Substitutions in a minibinder against a bacterial CIA30 domain protein

The target is a protein from Pseudomonadota that contains an NADH:ubiquinone oxidoreductase intermediate-associated protein 30 (CIA30) domain. Its binding site combines strand residues, including V34, F36, F74, A78, R108 and R156, with a short helix bearing V40 and M41 and a loop bearing P115 and W116. The 70-residue binder meets this surface mainly through its first and third helices.

Target sequence: MKLFFLVSIILFMTDQAGAYIIDDLSNPNDRNWVYFTDTVMGGVSKGKLEFRQDKDESYYRLTGFVNKDNNGGFIQFATGISGIPQKKYEGIRIKVRGNNENYELHIRTRLTPAPWQYYSYQFFASDGWQTIELPLDSFIKSNFYQPKSFNASNIRSIGIVAIGKEYDAQIDLARIELY

Starting binder: QNENRPVTKEEYKKYKERLKEFMKENGISKEKSKEWLKILKEAAEKGTFKEFKQVVWGLVDLVVEIKGEQ

Co-folded model of the target and the binder:
């Protein structure tokens, strides 16, 4: 009886071996996500971030309108991260859905401390839940003088950003992890 | 628009008010907010508008990082 339960626990855990869970969204108090728009930089975009729970999922929903007036043009939510294990990770895995628009994942590292020095990956958020893998080596540096690549252990923040054009943003995040 | 110019008093006031509200919404202590607003004031007095906005952006970035610490 007890040995059977131990084997079951091991088999369940092997499905997640090697992943580092940033947030599984099971509890909104597990991680503080910060919502903000380009208004902090003088823009006029408007939106909100809501924690939501329906029958099968808990998630954050970012909604708003991206407005490029006054040299603005973003809406985002981001979290600071510390304590990532010192091992090799291949990428970021996210479970998302949206309104059939493109969004960006932004990463800032401790080796590039200025806020304009980030790495980005553009992804498509379809209207159904999907898991997307974002390889670290495919992120694009924001400035030519940044290192081309970075170690996952040096990540200091990750954000989901509505940016690039004027549009209605709607994106749900149900899970984010390193793999 | 040329941002290699001094910060106007109106610009400083608007950004200061936005940053104060942002810090309050995110639970940044009054002591830390006071220190960071002094840094912002120095940037407005000593730098260009471009440099001042970079300081604003850096302070927003610090809020994100601090709030992520559990």
């Amino acid at each position: 009886m007890k040995l059977f339960f131990l084997v079951s626990i091991i088999l369940f855990m092997t499905d997640q071996a090697g992943a580092y869970i940033i947030d599984d969204l099971s509890n909104p108090n597990d991680r503080n996500w910060v919502y903000f728009t380009d208004t902090v930089m003088g823009g006029v975009s408007k939106g909100k971030l809501e924690f939501r729970q329906d029958k099968d999922e808990s998630y954050y929903r970012l909604t708003g309108f991206v407005n490029k007036d006054n040299n603005g043009g973003f809406i985002q939510f981001a979290t600071g991260i510390s304590g990532i294990p010192q091992k090799k990770y291949e990428g970021i895995r996210i479970k998302v859905r949206g309104n059939n628009e493109n969004y960006e994942l932004h990463i800032r590292t401790r080796l590039t401390p200025a806020p304009w020095q980030y790495y980005s990956y553009q992804f498509f958020a379809s209207d159904g839940w999907q898991t997307i893998e974002l390889p670290l080596d495919s992120f694009i540096k924001s400035n030519f003088y940044q290192p081309k690549s970075f170690n996952a252990s040096n990540i200091r923040s990750i954000g989901i950003v509505a940016i690039g054009k004027e549009y209605d943003a709607q994106i749900d995040l149900a899970r984010i992890e390193l793999y | 628009q040329n941002e290699n110019r001094p910060v106007t008093k109106e610009e400083y006031k608007k950004y200061k008010e936005r940053l104060k509200e942002f810090m309050k919404e995110n639970g940044i202590s009054k002591e830390k907010s006071k220190e960071w607003l002094k840094i912002l004031k120095e940037a407005a007095e000593k730098g260009t508008f471009k440099e001042f906005k970079q300081v604003v952006w850096g302070l927003v970035d610090l809020v994100v990082e601090i709030k992520g610490e559990q």

Nothing here is measured in a laboratory: the structures are predicted, and each effect is judged by a computed score for the interface. Each variant is made from the best design so far, called the reference, and compared with it. Substitutions always refer to the binder.

1. F22I, in helix 1, ranks far lower than the starting design. The phenylalanine lies against target V34, F36 and V40, whereas isoleucine reaches only V40, and helix 3 loses some contact with the target's P115 loop. A shorter, branched side chain seems unable to span this hydrophobic patch.

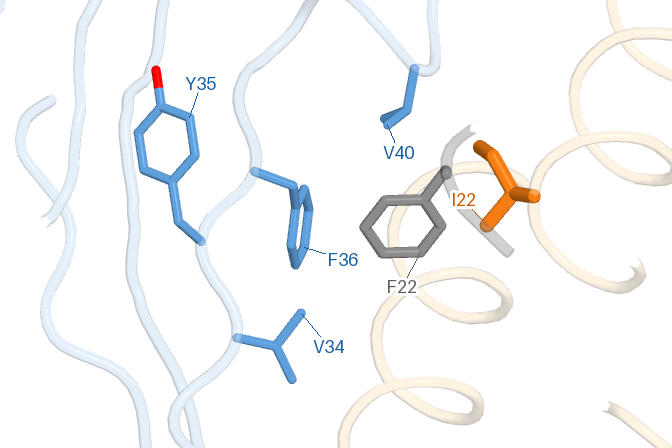
F22I beside target V34, F36 and V40, with the old side chain gray, the new one orange and target residues blue. Dashes in these pictures mark polar contacts in a single prediction; the text goes by what most predictions agree on, which may be fewer bonds.

2. F22N, V64A, G68K and E69I together are predicted to be very harmful. In the reference, F22 and V64 both cover target V34 and F36, G68 lies near G80, and E69 hydrogen bonds to S82. The variant has no reliable pose, so lost hydrophobic cover is only a possible cause.

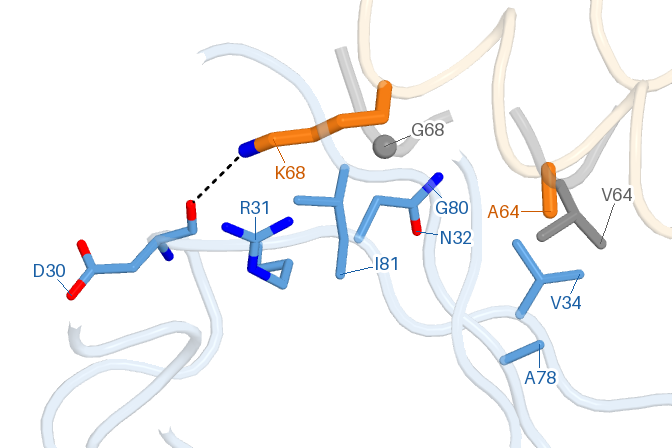
V64A and G68K near target N32, V34, A78 and G80.

3. F22M also comes out far behind in the prediction. Methionine retains target F36 and V40 but misses V34. As with isoleucine, hydrophobicity alone appears insufficient, suggesting that the broad aromatic ring matters.

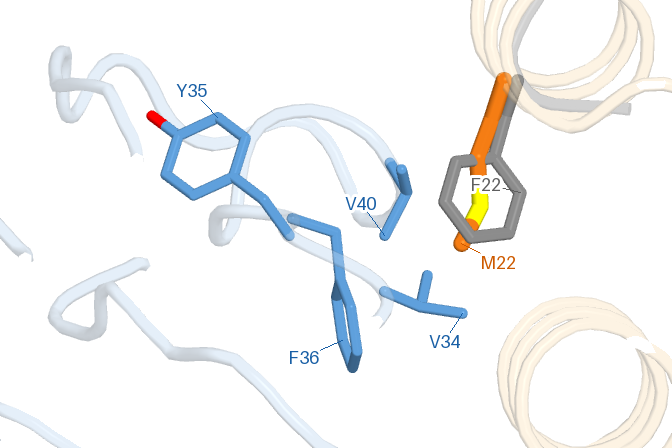
F22M beside target V34, F36 and V40.

4. R18H, V63L, V64L and E65D yield a variant that is much inferior by the score. R18 and V63 only graze the target in the reference, but V64 nestles among target V34, F36, A78 and T79, and E65 pairs with R156. Leucine may crowd the former site and aspartate fall short of the latter, although the pose is too uncertain to tell.

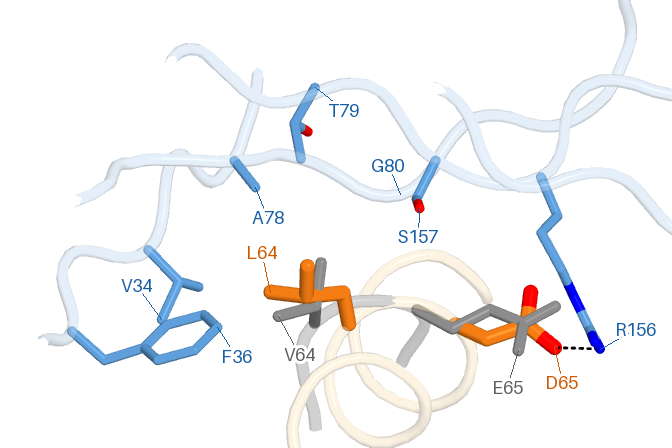
V64L and E65D near target V34, F36, A78 and R156.

5. D61F, in helix 3, ranks higher and becomes the reference. The aspartate touches target P115 and forms a salt bridge with R156; phenylalanine instead rests against F36 and R108. Binder W57 meanwhile trades target W116 for F74. Covering an aromatic ring and the flank of an arginine is apparently worth more than the charge pair.

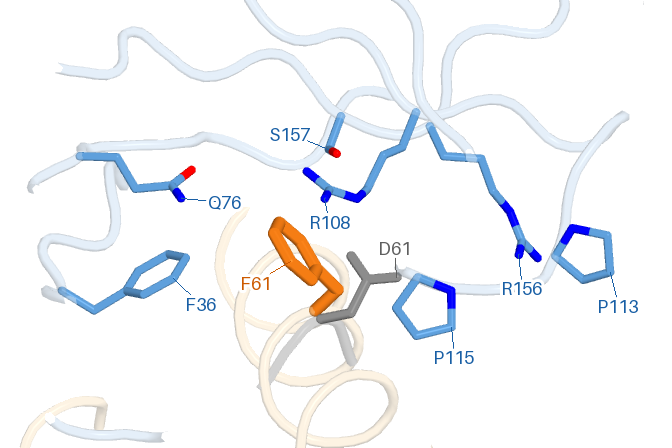
D61F among target F36, R108, P115 and R156.

6. Y15L, R18T, W57M and E65W are jointly predicted to be helpful, and all are carried forward. L15 stays against target M41, though positions 15 and 18 lose their hydrogen bonds to the target backbone. M57 keeps M41, F74 and P115 while giving up F36. W65 lies along R156 and exchanges the salt bridge for a hydrogen bond to S157, and binder E3 gains a bond to target N71. No single substitution can be credited.

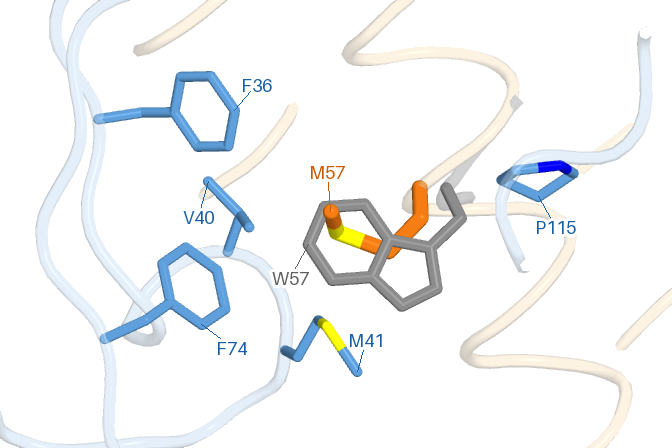
W57M among target F36, M41, F74 and P115.

7. G68I, late in helix 3, ranks far lower. Glycine only brushes target G80, while isoleucine presses against G80, I81 and S82. The added contact does not account for the loss; there may simply be too little room for a branched side chain.

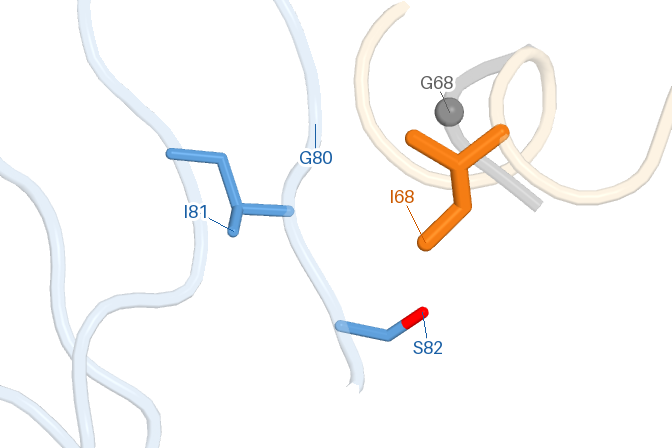
G68I against target G80, I81 and S82.

8. L15K, in helix 1, comes out behind in the prediction. Lysine keeps leucine's contact with target M41 and adds V40 and a hydrogen bond to the M41 backbone, while binder E3 loses its bond to target N71. Placing a charge against these nonpolar residues may cost more than the new bond returns.

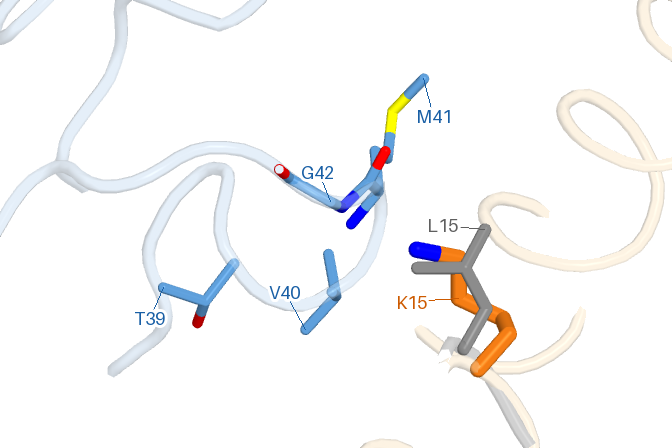
L15K beside target V40 and M41.

9. F61L is predicted to be harmless but no better, so F61 stays. Leucine keeps target R108 and swaps F36 for P115, while binder M57 takes up contact with F36. This position seems to need nonpolar bulk more than aromaticity.

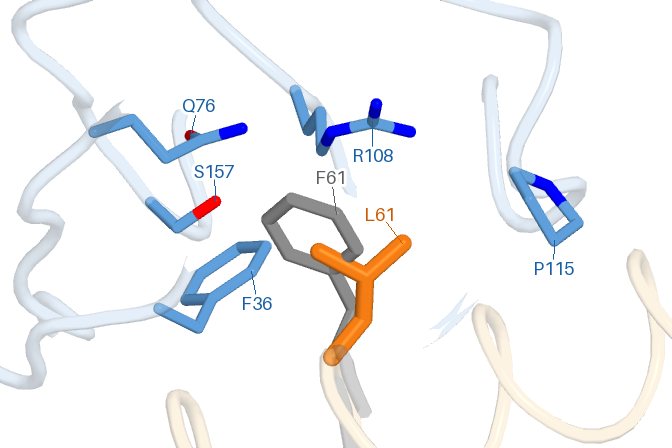
F61L among target F36, R108 and P115.

10. W65S ranks level with the reference, which is retained. Serine gives up tryptophan's packing against target R156 and its bond to S157, and scarcely meets the target. Those contacts therefore appear dispensable.

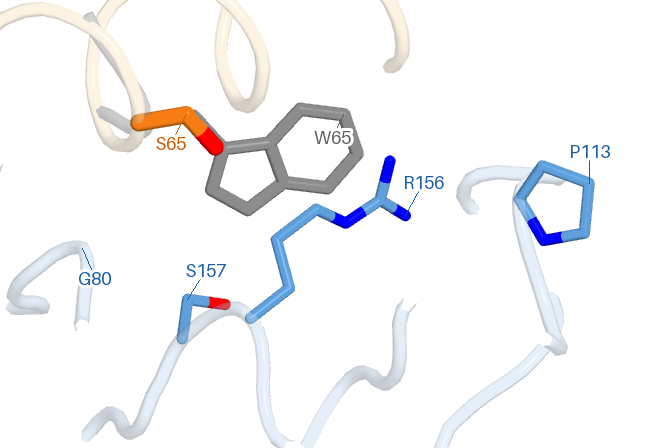
W65S near target G80, R156 and S157.

11. T18K makes no real difference to the score and is not adopted. Threonine skims target T39 and V40, and lysine skims T39 alone. This peripheral position probably leaves a charge exposed to solvent.

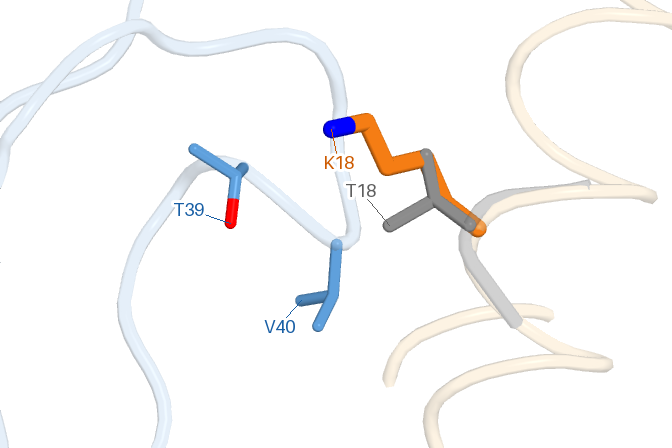
T18K near target T39 and V40.

12. L15A, F22I, F61R and G68S come out far behind in the prediction. The pose shifts: A15 still touches target M41 and S68 meets G80, but I22 leaves V34 and F36 for V40, and binder M57 loses M41 and P115. R61 hydrogen bonds to target Q76, H106 and S157, yet brings its positive charge close to R108. Repulsion may contribute, as may F22I, which is damaging alone in variant 1.

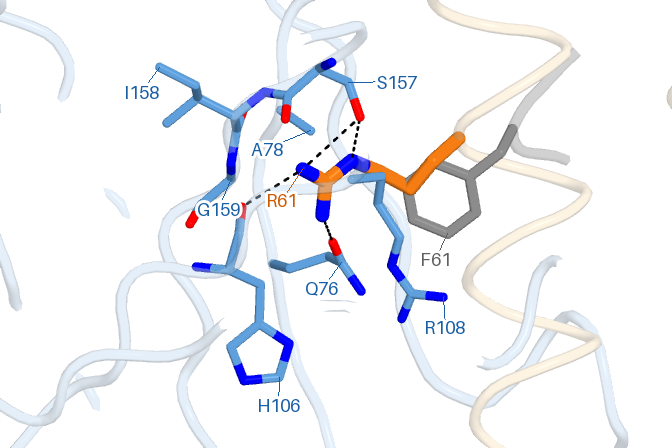
F61R among target Q76, H106, R108 and S157.

13. Q1Y, K14E, N26D and W65F are together much inferior by the score, and no dependable pose emerges. In the reference, the first three positions lightly touch target N71, G42 and V34, respectively, and W65 lies on R156, a contact that variant 10 can spare. The contacts do not explain so large a loss.

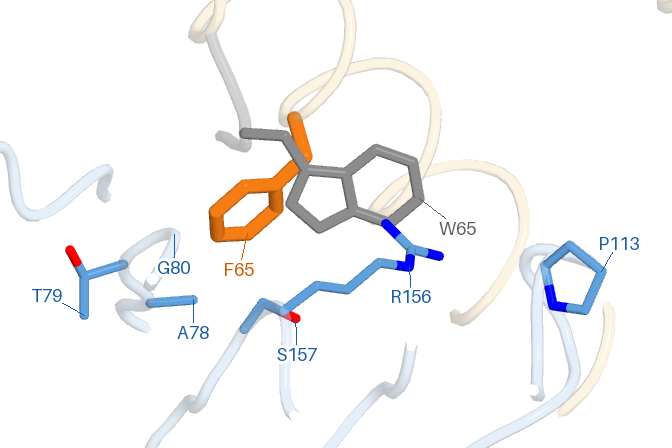
W65F near target R156 and S157.

14. W65Q is predicted to be neutral, leaving the reference unchanged. Glutamine stays against target R156 without bonding to S157, and binder V64 regains a backbone hydrogen bond with target G80. Like serine, it suggests that tryptophan is not required.

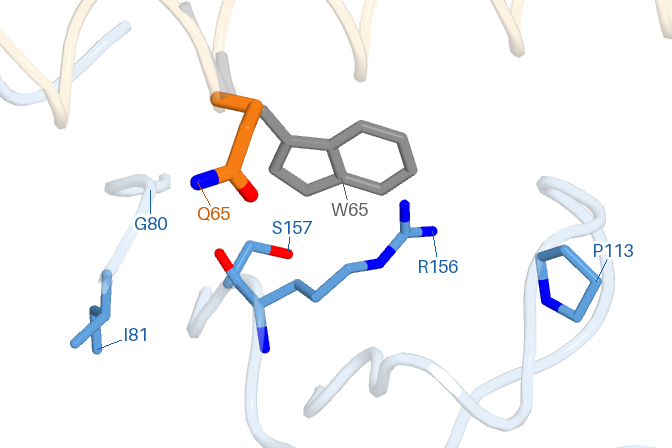
W65Q near target G80, R156 and S157.

15. M57W, V60I, F61D and W65E rank far lower. Three of these restore starting residues: W57 touches target M41 and P115 but not F74, D61 leaves F36 and pairs with R108 and R156, and E65 also pairs with R156. I60 keeps valine's contacts with F36 and V40. The salt bridges seemingly fail to replace the lost nonpolar packing, though the four effects cannot be separated.

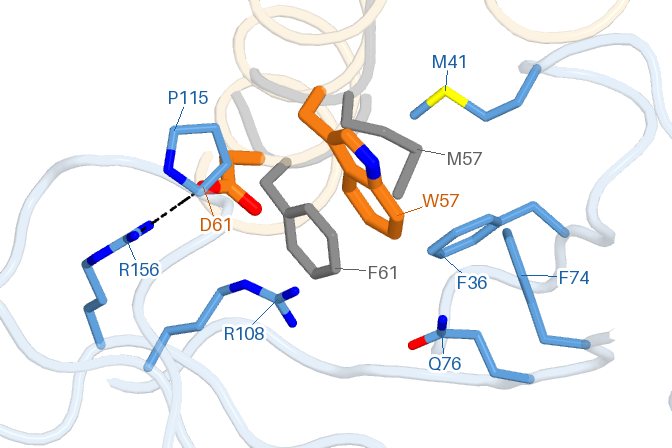
M57W and F61D among target F36, M41, F74, R108 and R156.

16. V56H, in helix 3, is predicted to be very harmful. Valine hardly reaches target V40, whereas histidine hydrogen bonds to its backbone and leans on M41. These gains do not explain the result; a larger, polar ring may fit poorly beside the target's hydrophobic helix.

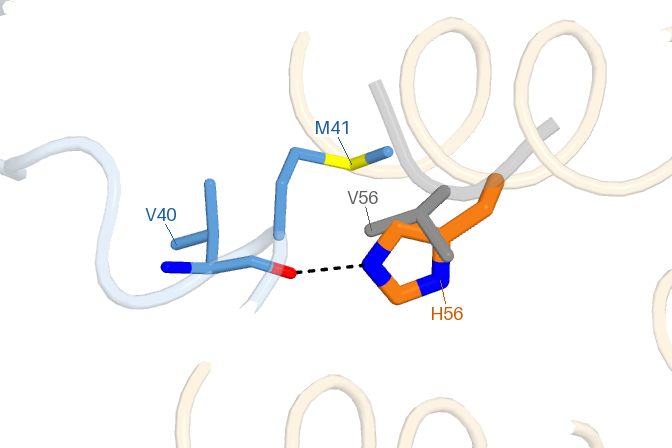
V56H beside target V40 and M41.

17. Q54M, F61D, V64I and W65D are inferior by the score. M54 keeps target W116, and I64 adds F36 to valine's contacts. D61 gives up F36 and pairs with R108, while D65 loses the S157 bond and pairs with both arginines. The result agrees with variant 5 in disfavoring aspartate at 61, without isolating it.

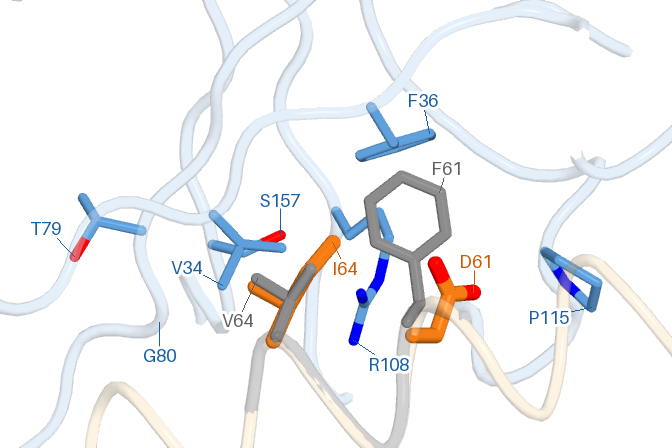
V64I and F61D among target V34, F36, R108 and P115.

18. Q1I, K53Y, Q54M and W65Y come out behind in the prediction. Y53 and M54 keep their predecessors' contacts with target M41 and W116, and Y65 lies against R156 and S157 without the hydrogen bond. I1 settles against target N71, which loses its bond to binder E3. These modest changes point to no clear cause.

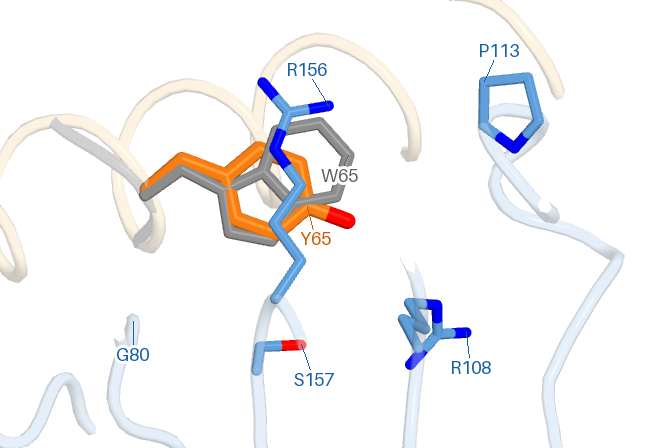
W65Y near target R156 and S157.

The best design overall is variant 6, which carries Y15L, R18T, W57M, D61F and E65W. It ranks far higher than the start, and its interface is predicted with confidence.

Final binder: QNENRPVTKEEYKKLKETLKEFMKENGISKEKSKEWLKILKEAAEKGTFKEFKQVVMGLVFLVVWIKGEQ

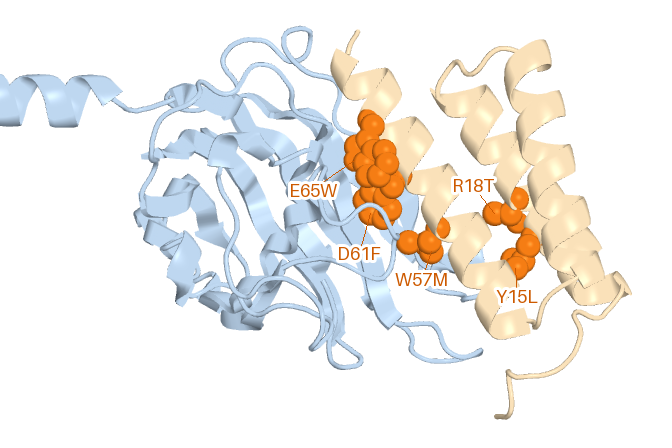
The final complex, with the target pale blue, the binder pale orange and side chains that differ from the start as orange spheres.

For this target, the predictions favor well-fitted nonpolar cover of V34, F36, V40 and M41. On the binder, they favor phenylalanine at 22 and phenylalanine or leucine at 61, beside target R108. Leucine is preferred to lysine at 15, against target M41. Binder M57, V60 and V64 complete the hydrophobic face, with E3, K53, Q54 and K67 around it, though none of these is tested alone. Position 18 accepts threonine or lysine, and position 65 accepts tryptophan, serine or glutamine.

The predictions disfavor isoleucine or methionine at 22, enlarging V56 to histidine or G68 to isoleucine, and aspartate at 61; arginine there is also suspect. Added hydrogen bonds and salt bridges, even to the target's arginines, are no assurance of stronger predicted binding.